Q: How does a binder grip a site that mixes clustered negative charge with greasy patches? The target is a Nudix hydrolase domain-containing protein from unclassified Candidatus Izimaplasma, and the binder is a nanobody, both numbered sequentially along the chain shown.

Target: MEDIMELFYDGVTKDSINKENMRVACRGIVKKDGLYLMVHLKKTDIYTFPGGGIFEGESLDECAKREVLEETGIKVKALKLKISVTEYFIDSTWTNHYFTCEIDDENNVQDLTDEEKELELEVVWKSEEEIFDIFENNMTLHEQGPQVHKREFFGFINSL

Starting nanobody: QVQLQESGGGLVQPGGSLRLSCAASGSNISNNNVGWYRQVPGKERELVATITDDGSTNFADSARGRFTISRGNAKNTVYLQMNNLKPEDTAVYYCWSDLAPSLGLRTWGQGTQVTVSS

Co-folded model of the target and the binder:
């Protein structure tokens, strides 16, 4: 059974949900040797699990696989959806689907977007303790950083 | 990193018009979603208008029919044309643009004051 978490921002309530600008992203949570695969956007000091927006015609699994590969150069398999986090903003609704994954192959090349290069995306491996500290305490260099970390925190704790 | 600067605010009489500009530097915003919010001190921000990357526009009910939003072509600027201004339009107007749309991140300007008073 898939767990669902809903977060409301900008004074949005269940009666004012934006149903026209709905966005979907998928993220892969990968653990190796006690450390978790993450991406760090150095310009904003924001950390996320690797992931991004779904393409038309793409399944959730395909989206997570593709985004993890593109951002980190790691192919994954055995994806299991653990939680979906939906965020309601005044002008958009975002759903992020979090999968736990196994490494299939690490011998691939990143294919970063111009946005990711501009924000200086780097791949990092973090312990559980470091992740809790980052998501709970790191205010970042961007005003939305705490909001992004809160979403990622819910994705992480429900994957454990 | 994209930096945004609003301009065009000021004092205007009821029924008047103002044109706000949101100029971007550091990156091109022509393919970004861009919007305008306004805030009266002590109140939550209120959506005014948005323009998406495909050119679709959205307006708050309070602005519909009086305001338009448009892009400057190669000038990396978005405009908010405000006509038939009313005292209740008095607020600080902020623009925002996508920064990392894959993450829903935005960048914000510092705001420009619009005051409608006789």
């Amino acid at each position: 059974m898939e767990d669902i978490m809903e977060l409301f921002y900008d004074g949005v309530t269940k009666d004012s949900i934006n149903k026209e600008n709905m966005r979907v992203a998928c993220r892969g949570i990968v653990k190796k040797d006690g450390l978790y695969l993450m991406v760090h956007l150095k310009k904003t000091d924001i950390y996320t699990f690797p992931g991004g927006g779904i393409f038309e015609g793409e399944s959730l699994d395909e989206c997570a696989k593709r985004e993890v590969l593109e951002e980190t150069g790691i192919k994954v398999k055995a994806l299991k959806l653990k939680i979906s986090v939906t965020e309601y903003f005044i002008d958009s609704t975002w759903t992020n689907h979090y999968f736990t994954c196994e490494i299939d192959d690490e011998n691939n090349v990143q294919d970063l977007t111009d946005e990711e290069k501009e924000l200086e995306l780097e791949v990092v491996w973090k312990s559980e303790e470091e992740i809790f500290d980052i998501f709970e305490n790191n205010m970042t260099l961007h005003e939305q950083g705490p909001q992004v970390h809160k979403r990622e925190f819910f994705g992480f704790i429900n994957s454990l | 990193q994209v930096q945004l600067q609003e301009s065009g605010g000021g004092l205007v009489q009821p029924g008047g018009s103002l044109r706000l500009s949101c100029a971007a530097s550091g990156s091109n915003i022509s393919n970004n979603n861009v919007g305008w919010y306004r805030q009266v001190p002590g109140k939550e921000r209120e959506l005014v208008a948005t323009i998406t990357d495909d050119g679709s526009t959205n307006f708050a009910d309070s602005a519909r029919g009086r305001f338009t939003i448009s892009r400057g072509n190669a000038k990396n600027t978005v405009y908010l044309q405000m006509n038939n201004l009313k005292p209740e339009d008095t607020a600080v107007y902020y623009c925002w643009s996508d920064l990392a749309p894959s993450l829903g991140l935005r960048t914000w300007g510092q705001g420009t004051q619009v005051t409608v008073s006789s």

A: It has to satisfy charged groups while covering nonpolar surface. The target offers a helical stretch with Glu115, Glu116, Glu118 and Leu119, strands with Phe89 and Trp94, and a loop with Asp91. The starting nanobody binds mostly through its CDR3 loop. Every structure and outcome here is predicted from a model of the interface, not measured.

Q: I can only afford changes that improve binding. Does Ser102Asp+Gly104Arg qualify?

A: It qualifies: predicted binding rises, and this becomes the running best. In CDR3, Gly104 offers only a backbone hydrogen bond to target Gln144. Arg104 keeps that, lies against target Phe89 and Trp94, forms a salt bridge with Asp91 and hydrogen-bonds to Ser92. A long chain with a charged tip seems suited to aromatics beside an acid. Position 102 trades its hydrogen bond to target Glu115 for one to the Gly53 backbone, though the aspartate sits near like-charged Glu67. This design cannot divide the credit between the changes.

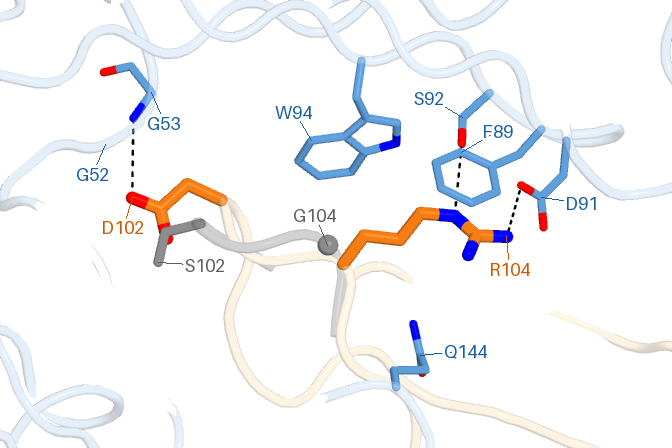
Gly104Arg and Ser102Asp near target Gly53, Phe89, Asp91 and Trp94, with old side chains gray, new ones orange and target residues blue. The close-ups each come from a single predicted structure, whose polar contacts are dashed; a bond that most other predictions lack is treated as absent in the text.

Q: What does Asn33Asp+Pro101Leu do to the strength of the complex?

A: Nothing notable in the prediction, so the running best stands. In CDR1, position 33 turns a hydrogen bond with target Arg23 into a salt bridge, but binder Asp53 loses its own bridge to that arginine. In CDR3, Leu101 rests on target Leu41 and Glu116, giving up proline's contacts with Arg23 and Glu115. The gains and losses may cancel.

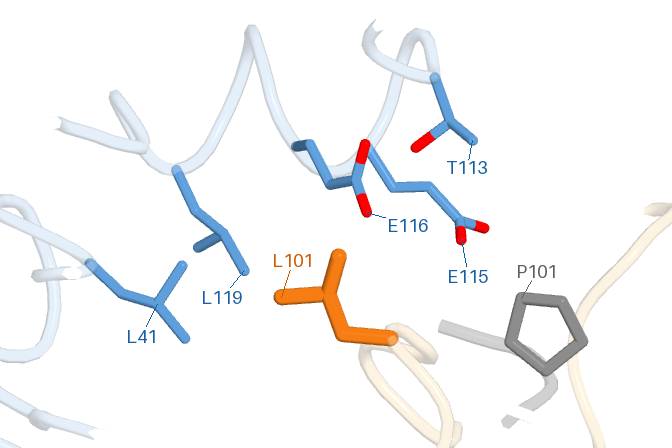
Pro101Leu near target Leu41, Glu115 and Glu116, with the old binder laid onto the new pose.

Q: How does Ala100Leu affect the thermodynamic favourability of binding?

A: It is predicted to go up, and the change joins the running best. In CDR3, Ala100 touches only target Glu115, whereas leucine also reaches Glu116 and Leu119. The larger side chain probably buries more of this helix, including the nonpolar stems of its glutamates.

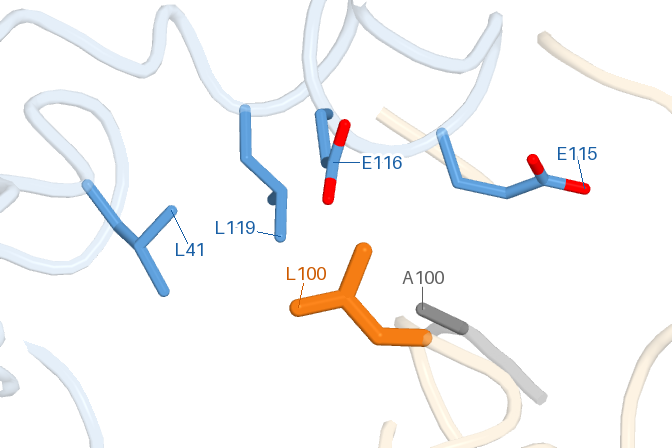
Ala100Leu beside target Leu41, Glu115, Glu116 and Leu119.

Q: Is Asn58Asp+Arg106Met bad news for binding?

A: Yes, predicted binding suffers, and neither change is kept. In CDR3, Met106 retains the backbone hydrogen bonds to target His142 and Gln144 but cannot replace arginine's salt bridge with Asp91. Framework Tyr37 also loses its hydrogen bond to that target acid. Position 58, in CDR2, only grazes the target either way, so the lost charge pair is the likelier cause.

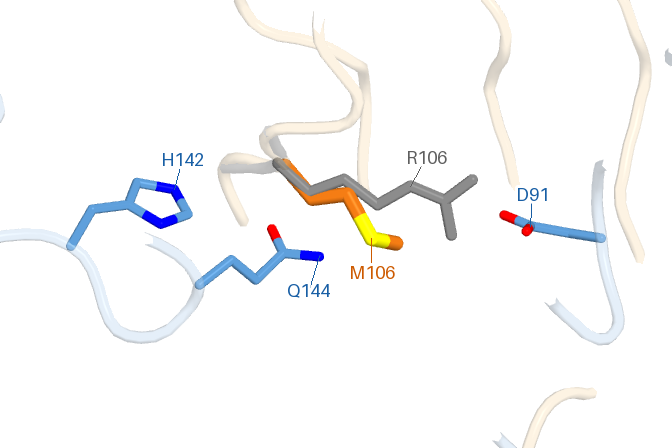
Arg106Met beside target Asp91, His142 and Gln144.

Q: Is Thr50Asn+Asp102Gln+Leu105Ser better, worse or the same as the running best?

A: Far worse in the prediction, and it is dropped. No reliable pose emerges, so the new contacts are unknown. Beforehand, CDR2's Thr50 only brushes target Asp91, Asp102 fits against target Gly52 and Gly53, and CDR3's Leu105 covers target Ile46, His142 and Gln144. Losing that leucine's bulk could matter, but the three changes cannot be separated.

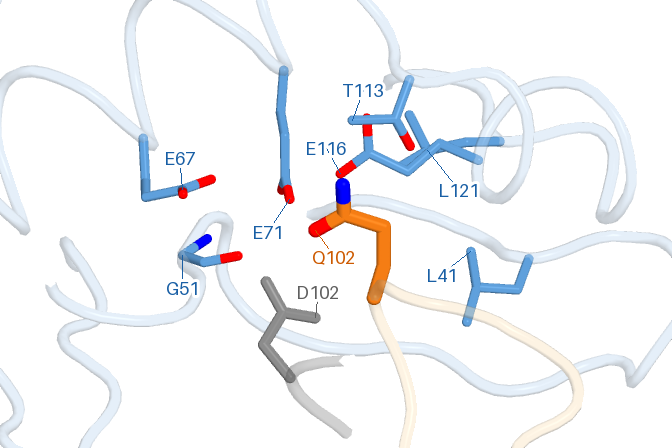
Asp102Gln with the variant laid onto the earlier design's pose, near target Leu41, Glu67 and Glu116.

Q: Would Asp102Asn+Arg104Trp hurt the binder's grip?

A: Yes, it is predicted to weaken it greatly, so the running best stays. The model cannot place this design with confidence, which leaves any explanation tentative. Asparagine removes the charge at 102, and tryptophan, though able to pack against aromatics, cannot reproduce arginine's salt bridge with target Asp91.

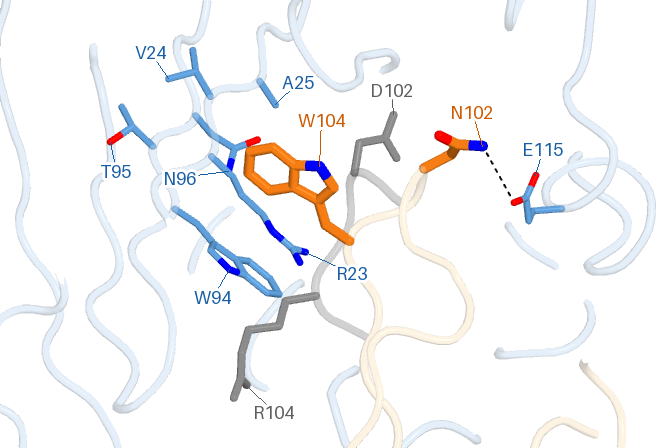
Arg104Trp and Asp102Asn, shown with target Arg23, Trp94 and Glu115.

Q: Does Thr52Ser+Asp53Ser earn a place in my budget?

A: No, predicted binding is flat, and the running best is unchanged. In CDR2, Thr52 skims target Asn21 and Arg23, while Asp53 forms a salt bridge with Arg23. Both serines hydrogen-bond to that arginine instead, apparently an even exchange.

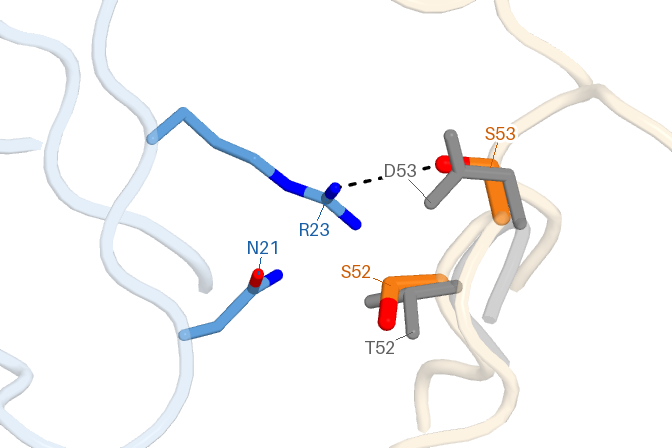
Thr52Ser and Asp53Ser beside target Asn21 and Arg23.

Q: What happens to the strength of the complex with Asn32Arg+Asp53Ser+Pro101Ala?

A: It strengthens in the prediction, and all three changes enter the running best. In CDR1, Asn32 hardly reaches target Glu115, but Arg32 forms salt bridges with both Glu115 and Glu118. Binder Ser27 also gains a hydrogen bond to target Glu118. Ala101, which has the backbone NH that proline lacks, bonds to target Glu115 in place of Arg23, and Ser53 lets go of Arg23 too. The grip seems to shift toward the acidic helix, although no single change can take the credit.

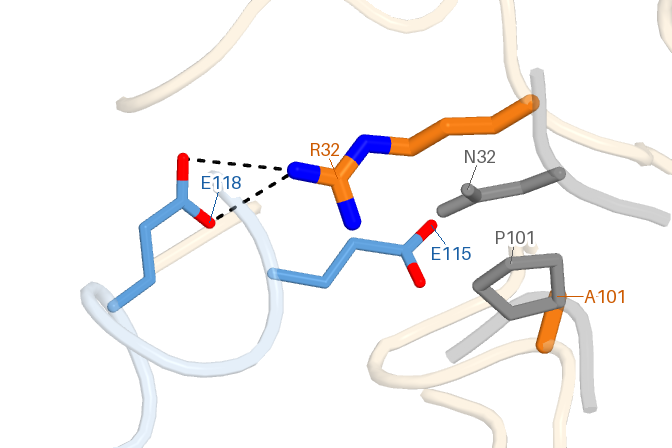
Pro101Ala and Asn32Arg beside target Glu115 and Glu118.

Q: Does binding become more or less favourable with Arg32Lys+Leu99Thr+Ala101Gly?

A: Much less favourable, as computed, so the design is set aside. Lys32 pairs with target Glu118 alone, where arginine's broader tip spans two glutamates. In CDR3, Thr99 packs against target Leu119, which Leu99 only brushes, and Gly101 keeps the backbone bond to target Glu115. Binder Asp102 loses its bond to target Gly53. A missing salt bridge and a more flexible loop may both contribute.

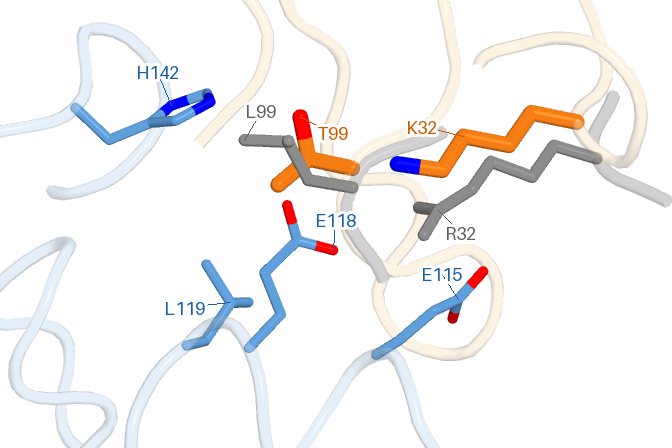
Leu99Thr and Arg32Lys near target Glu115, Glu118, Leu119 and His142.

Q: Frankly, is Arg104Gly bad news?

A: Yes, predicted binding suffers badly, and arginine stays. Glycine gives up the packing against target Phe89 and Trp94 and the bonds to Asp91, Ser92 and Gln144. Binder Tyr37, Asp102 and Leu105 each lose a contact too. This lone change shows that the running best depends on Arg104, perhaps partly because it steadies the surrounding interface.

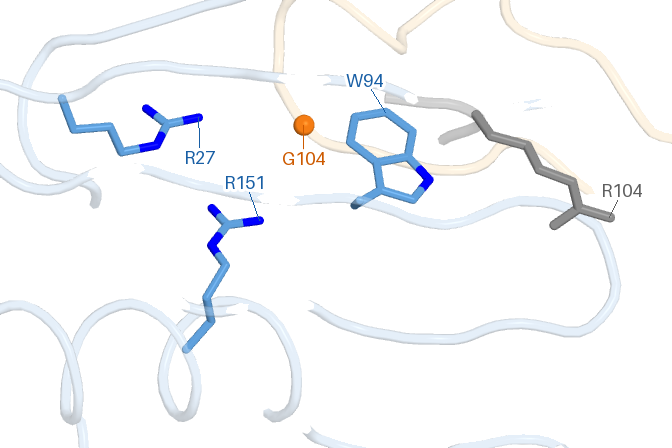
Arg104Gly near target Arg27, Trp94 and Arg151, with the old binder laid onto the new pose.

Q: How does Ser27Asp compare with the running best?

A: Its predicted binding is far worse, and it is not kept. Ser27, in CDR1, hydrogen-bonds to target Glu118, while aspartate puts a negative charge beside that acid. Repulsion probably explains the wider damage: binder Arg32 loses its bridge to target Glu118, and Ala101 its bond to target Glu115.

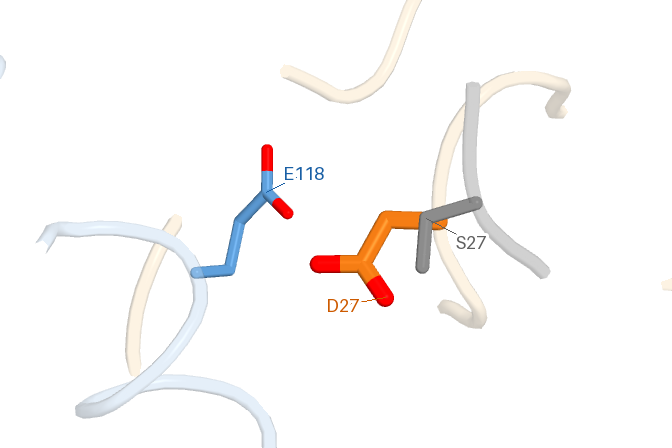
Ser27Asp beside target Glu118.

Q: Would Arg104Glu loosen the hold on the target?

A: Yes, severely in the model, so arginine remains. Glutamate still touches target Trp94 and keeps the backbone bond to Gln144, but loses Phe89, Ser92 and the Asp91 salt bridge. A fairly long side chain appears insufficient here when it carries the same charge as the target's nearby acid.

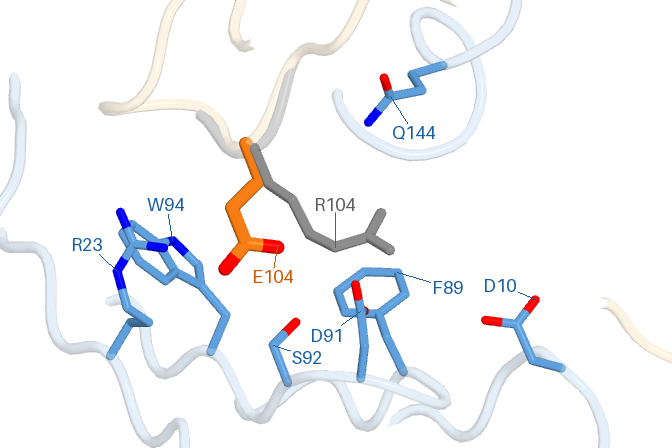
Arg104Glu near target Phe89, Asp91, Ser92, Trp94 and Gln144.

Q: Is Leu99Lys+Leu100Ser worth paying for?

A: No, predicted binding falls steeply, and both leucines stay. Position 99 has only faint contact before and after. Ser100 makes hydrogen bonds to target Arg23 and Glu115 but abandons leucine's packing against Leu41 and Leu119. The pose shifts, and binder Ser27 and Arg32 both release target Glu118. The new polar bonds seem a poor substitute for nonpolar cover, though Lys99 may share the blame.

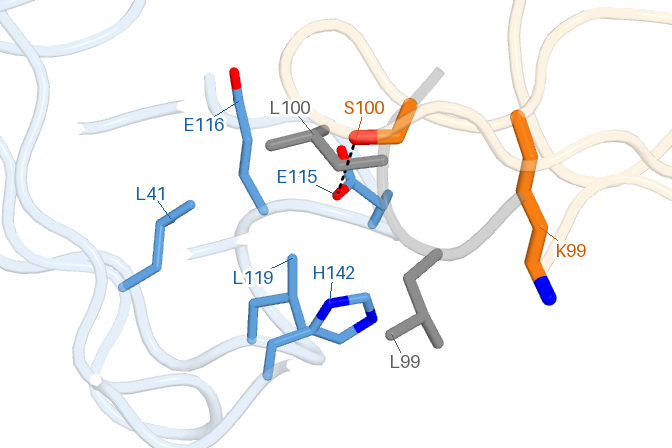
Leu100Ser and Leu99Lys near target Leu41, Glu115 and Leu119.

Q: What does Leu99Pro do to the complex?

A: It is predicted to weaken it greatly, so the running best holds. Leu99 only grazes target Glu115, Leu119 and His142, and proline only Glu115, so direct contacts explain little. Its neighbours rearrange, however: Leu100 leaves target Leu41, Ala101 switches from target Glu115 to Arg23, and Asp102 from target Gly53 to Arg27. Leu99 may help maintain a CDR3 shape that proline's ring disturbs.

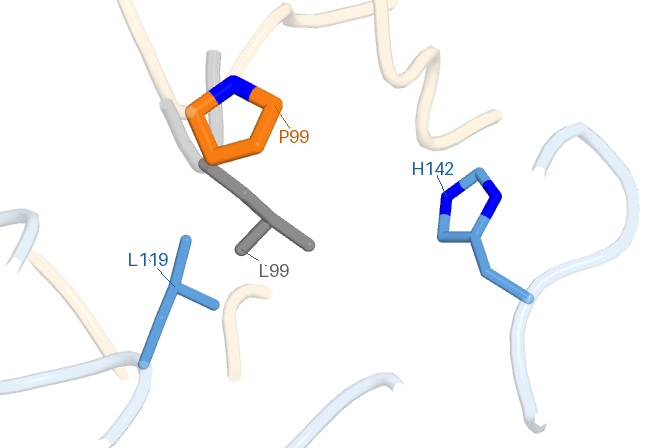
Leu99Pro near target Leu119 and His142.

Q: How does the favourability of binding respond to Trp96Tyr?

A: It is essentially unaffected in the prediction, and tryptophan is retained. Either aromatic at this CDR3 position makes only glancing contact with target Asp91. Binder Tyr37 loses its packing against target Ile90, at no evident cost.

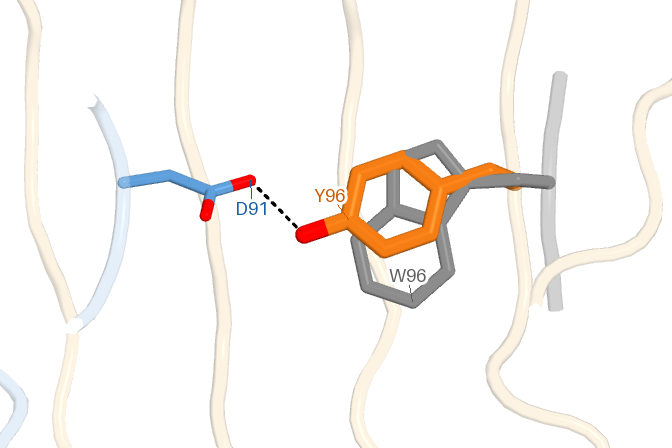
Trp96Tyr near target Asp91.

Q: Should Asp102Ser+Arg104Pro worry me?

A: Yes, predicted binding drops, and the pair is discarded. Pro104 preserves contact with target Phe89, Trp94 and Gln144 but offers nothing to Asp91 or Ser92. Ser102 still lies against target Gly52, with a backbone bond to Arg27 replacing the bond to Gly53. Binder Ala101 also lets go of target Glu115. Covering the aromatics seems to do only part of arginine's job, though both changes may count.

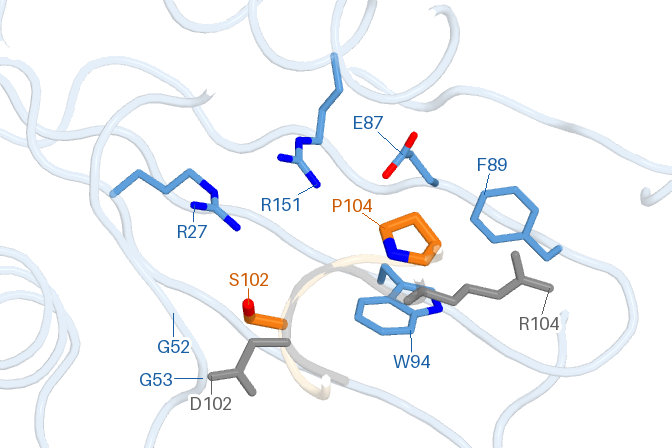
Arg104Pro and Asp102Ser near target Arg27, Gly52, Phe89 and Trp94.

Q: Is Asn31Gly+Asp102Ser+Arg104Tyr better, worse or the same?

A: Worse, by prediction, and it is not carried forward. Position 31, in CDR1, has no stable target contact in either form. Tyr104 packs against target Phe89 and Trp94 and hydrogen-bonds to Asp91, but lacks the charge pairing and the Ser92 bond. Ser102 only skims target Gly52 and Gly53, and binder Arg32 loses its bridge to target Glu115. Any of these losses could contribute.

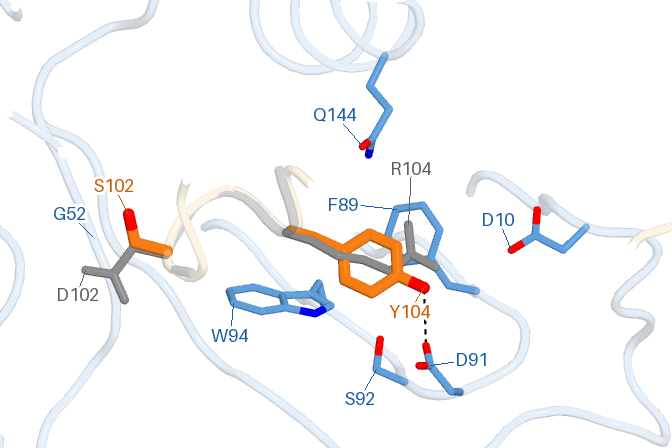
Arg104Tyr and Asp102Ser near target Gly52, Phe89, Asp91 and Trp94.

Q: Would Leu105Gln hurt the grip?

A: Yes, it is expected to weaken binding, so leucine stays. Leu105 nestles against target Ile46, His142 and Gln144, while glutamine finds no lasting contact and the nanobody adopts a different pose. This spot seems to want a nonpolar side chain, which also fits the earlier design containing Ser105.

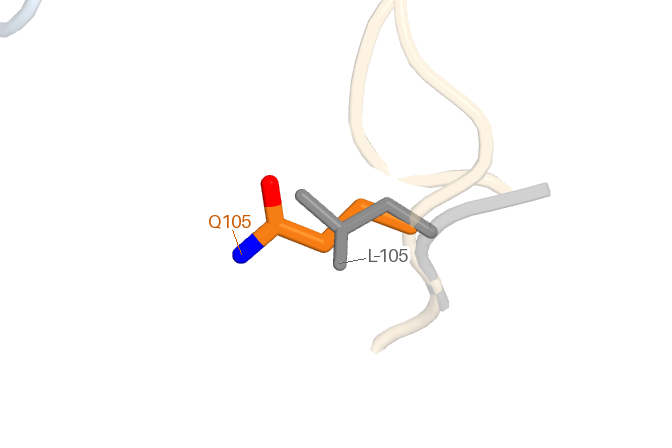
Leu105Gln with the old binder laid onto the new pose and no target residue close enough to draw.

Q: Which design is best overall?

A: The one carrying Asn32Arg+Asp53Ser+Ala100Leu+Pro101Ala+Ser102Asp+Gly104Arg. Its predicted binding is far better than the starting nanobody's, with moderate confidence in the modelled interface.

Final nanobody: QVQLQESGGGLVQPGGSLRLSCAASGSNISNRNVGWYRQVPGKERELVATITSDGSTNFADSARGRFTISRGNAKNTVYLQMNNLKPEDTAVYYCWSDLLADLRLRTWGQGTQVTVSS

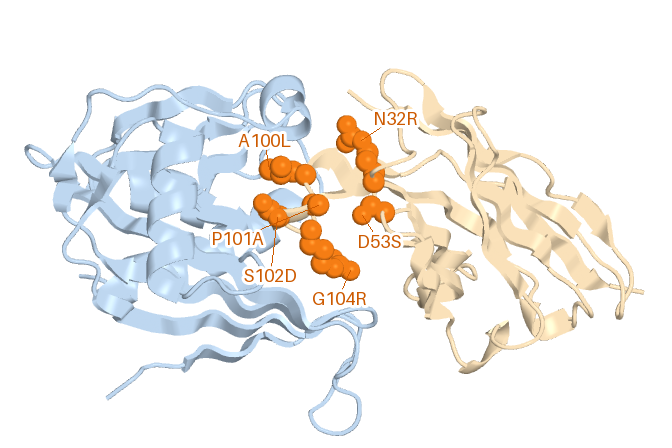
The whole final complex, with the target pale blue, the binder pale orange and side chains that differ from the start as orange spheres.

Q: What does this target want from a binder?

A: The predictions favor positive charges at its acids and leucines on its nonpolar patches. The clearest case is binder Arg104, which covers target Phe89 and Trp94 while pairing with Asp91. Binder Arg106 shares that acid and Arg32 spans target Glu115 and Glu118, though neither is tested alone. Binder Leu100 suits target Leu41 and Leu119, and Leu105 suits target Ile46 and His142.

In support, the favored design has Ser27 bonding to target Glu118, the Ala101 backbone bonding to target Glu115, and Asp102 against target Gly52 and Gly53, although that aspartate's own contribution is unresolved. Binder positions 52, 53 and 96 look tolerant of the changes tried. The predictions argue against acids at binder positions 27 and 104, polar replacements for Leu100 or Leu105, and proline at 99.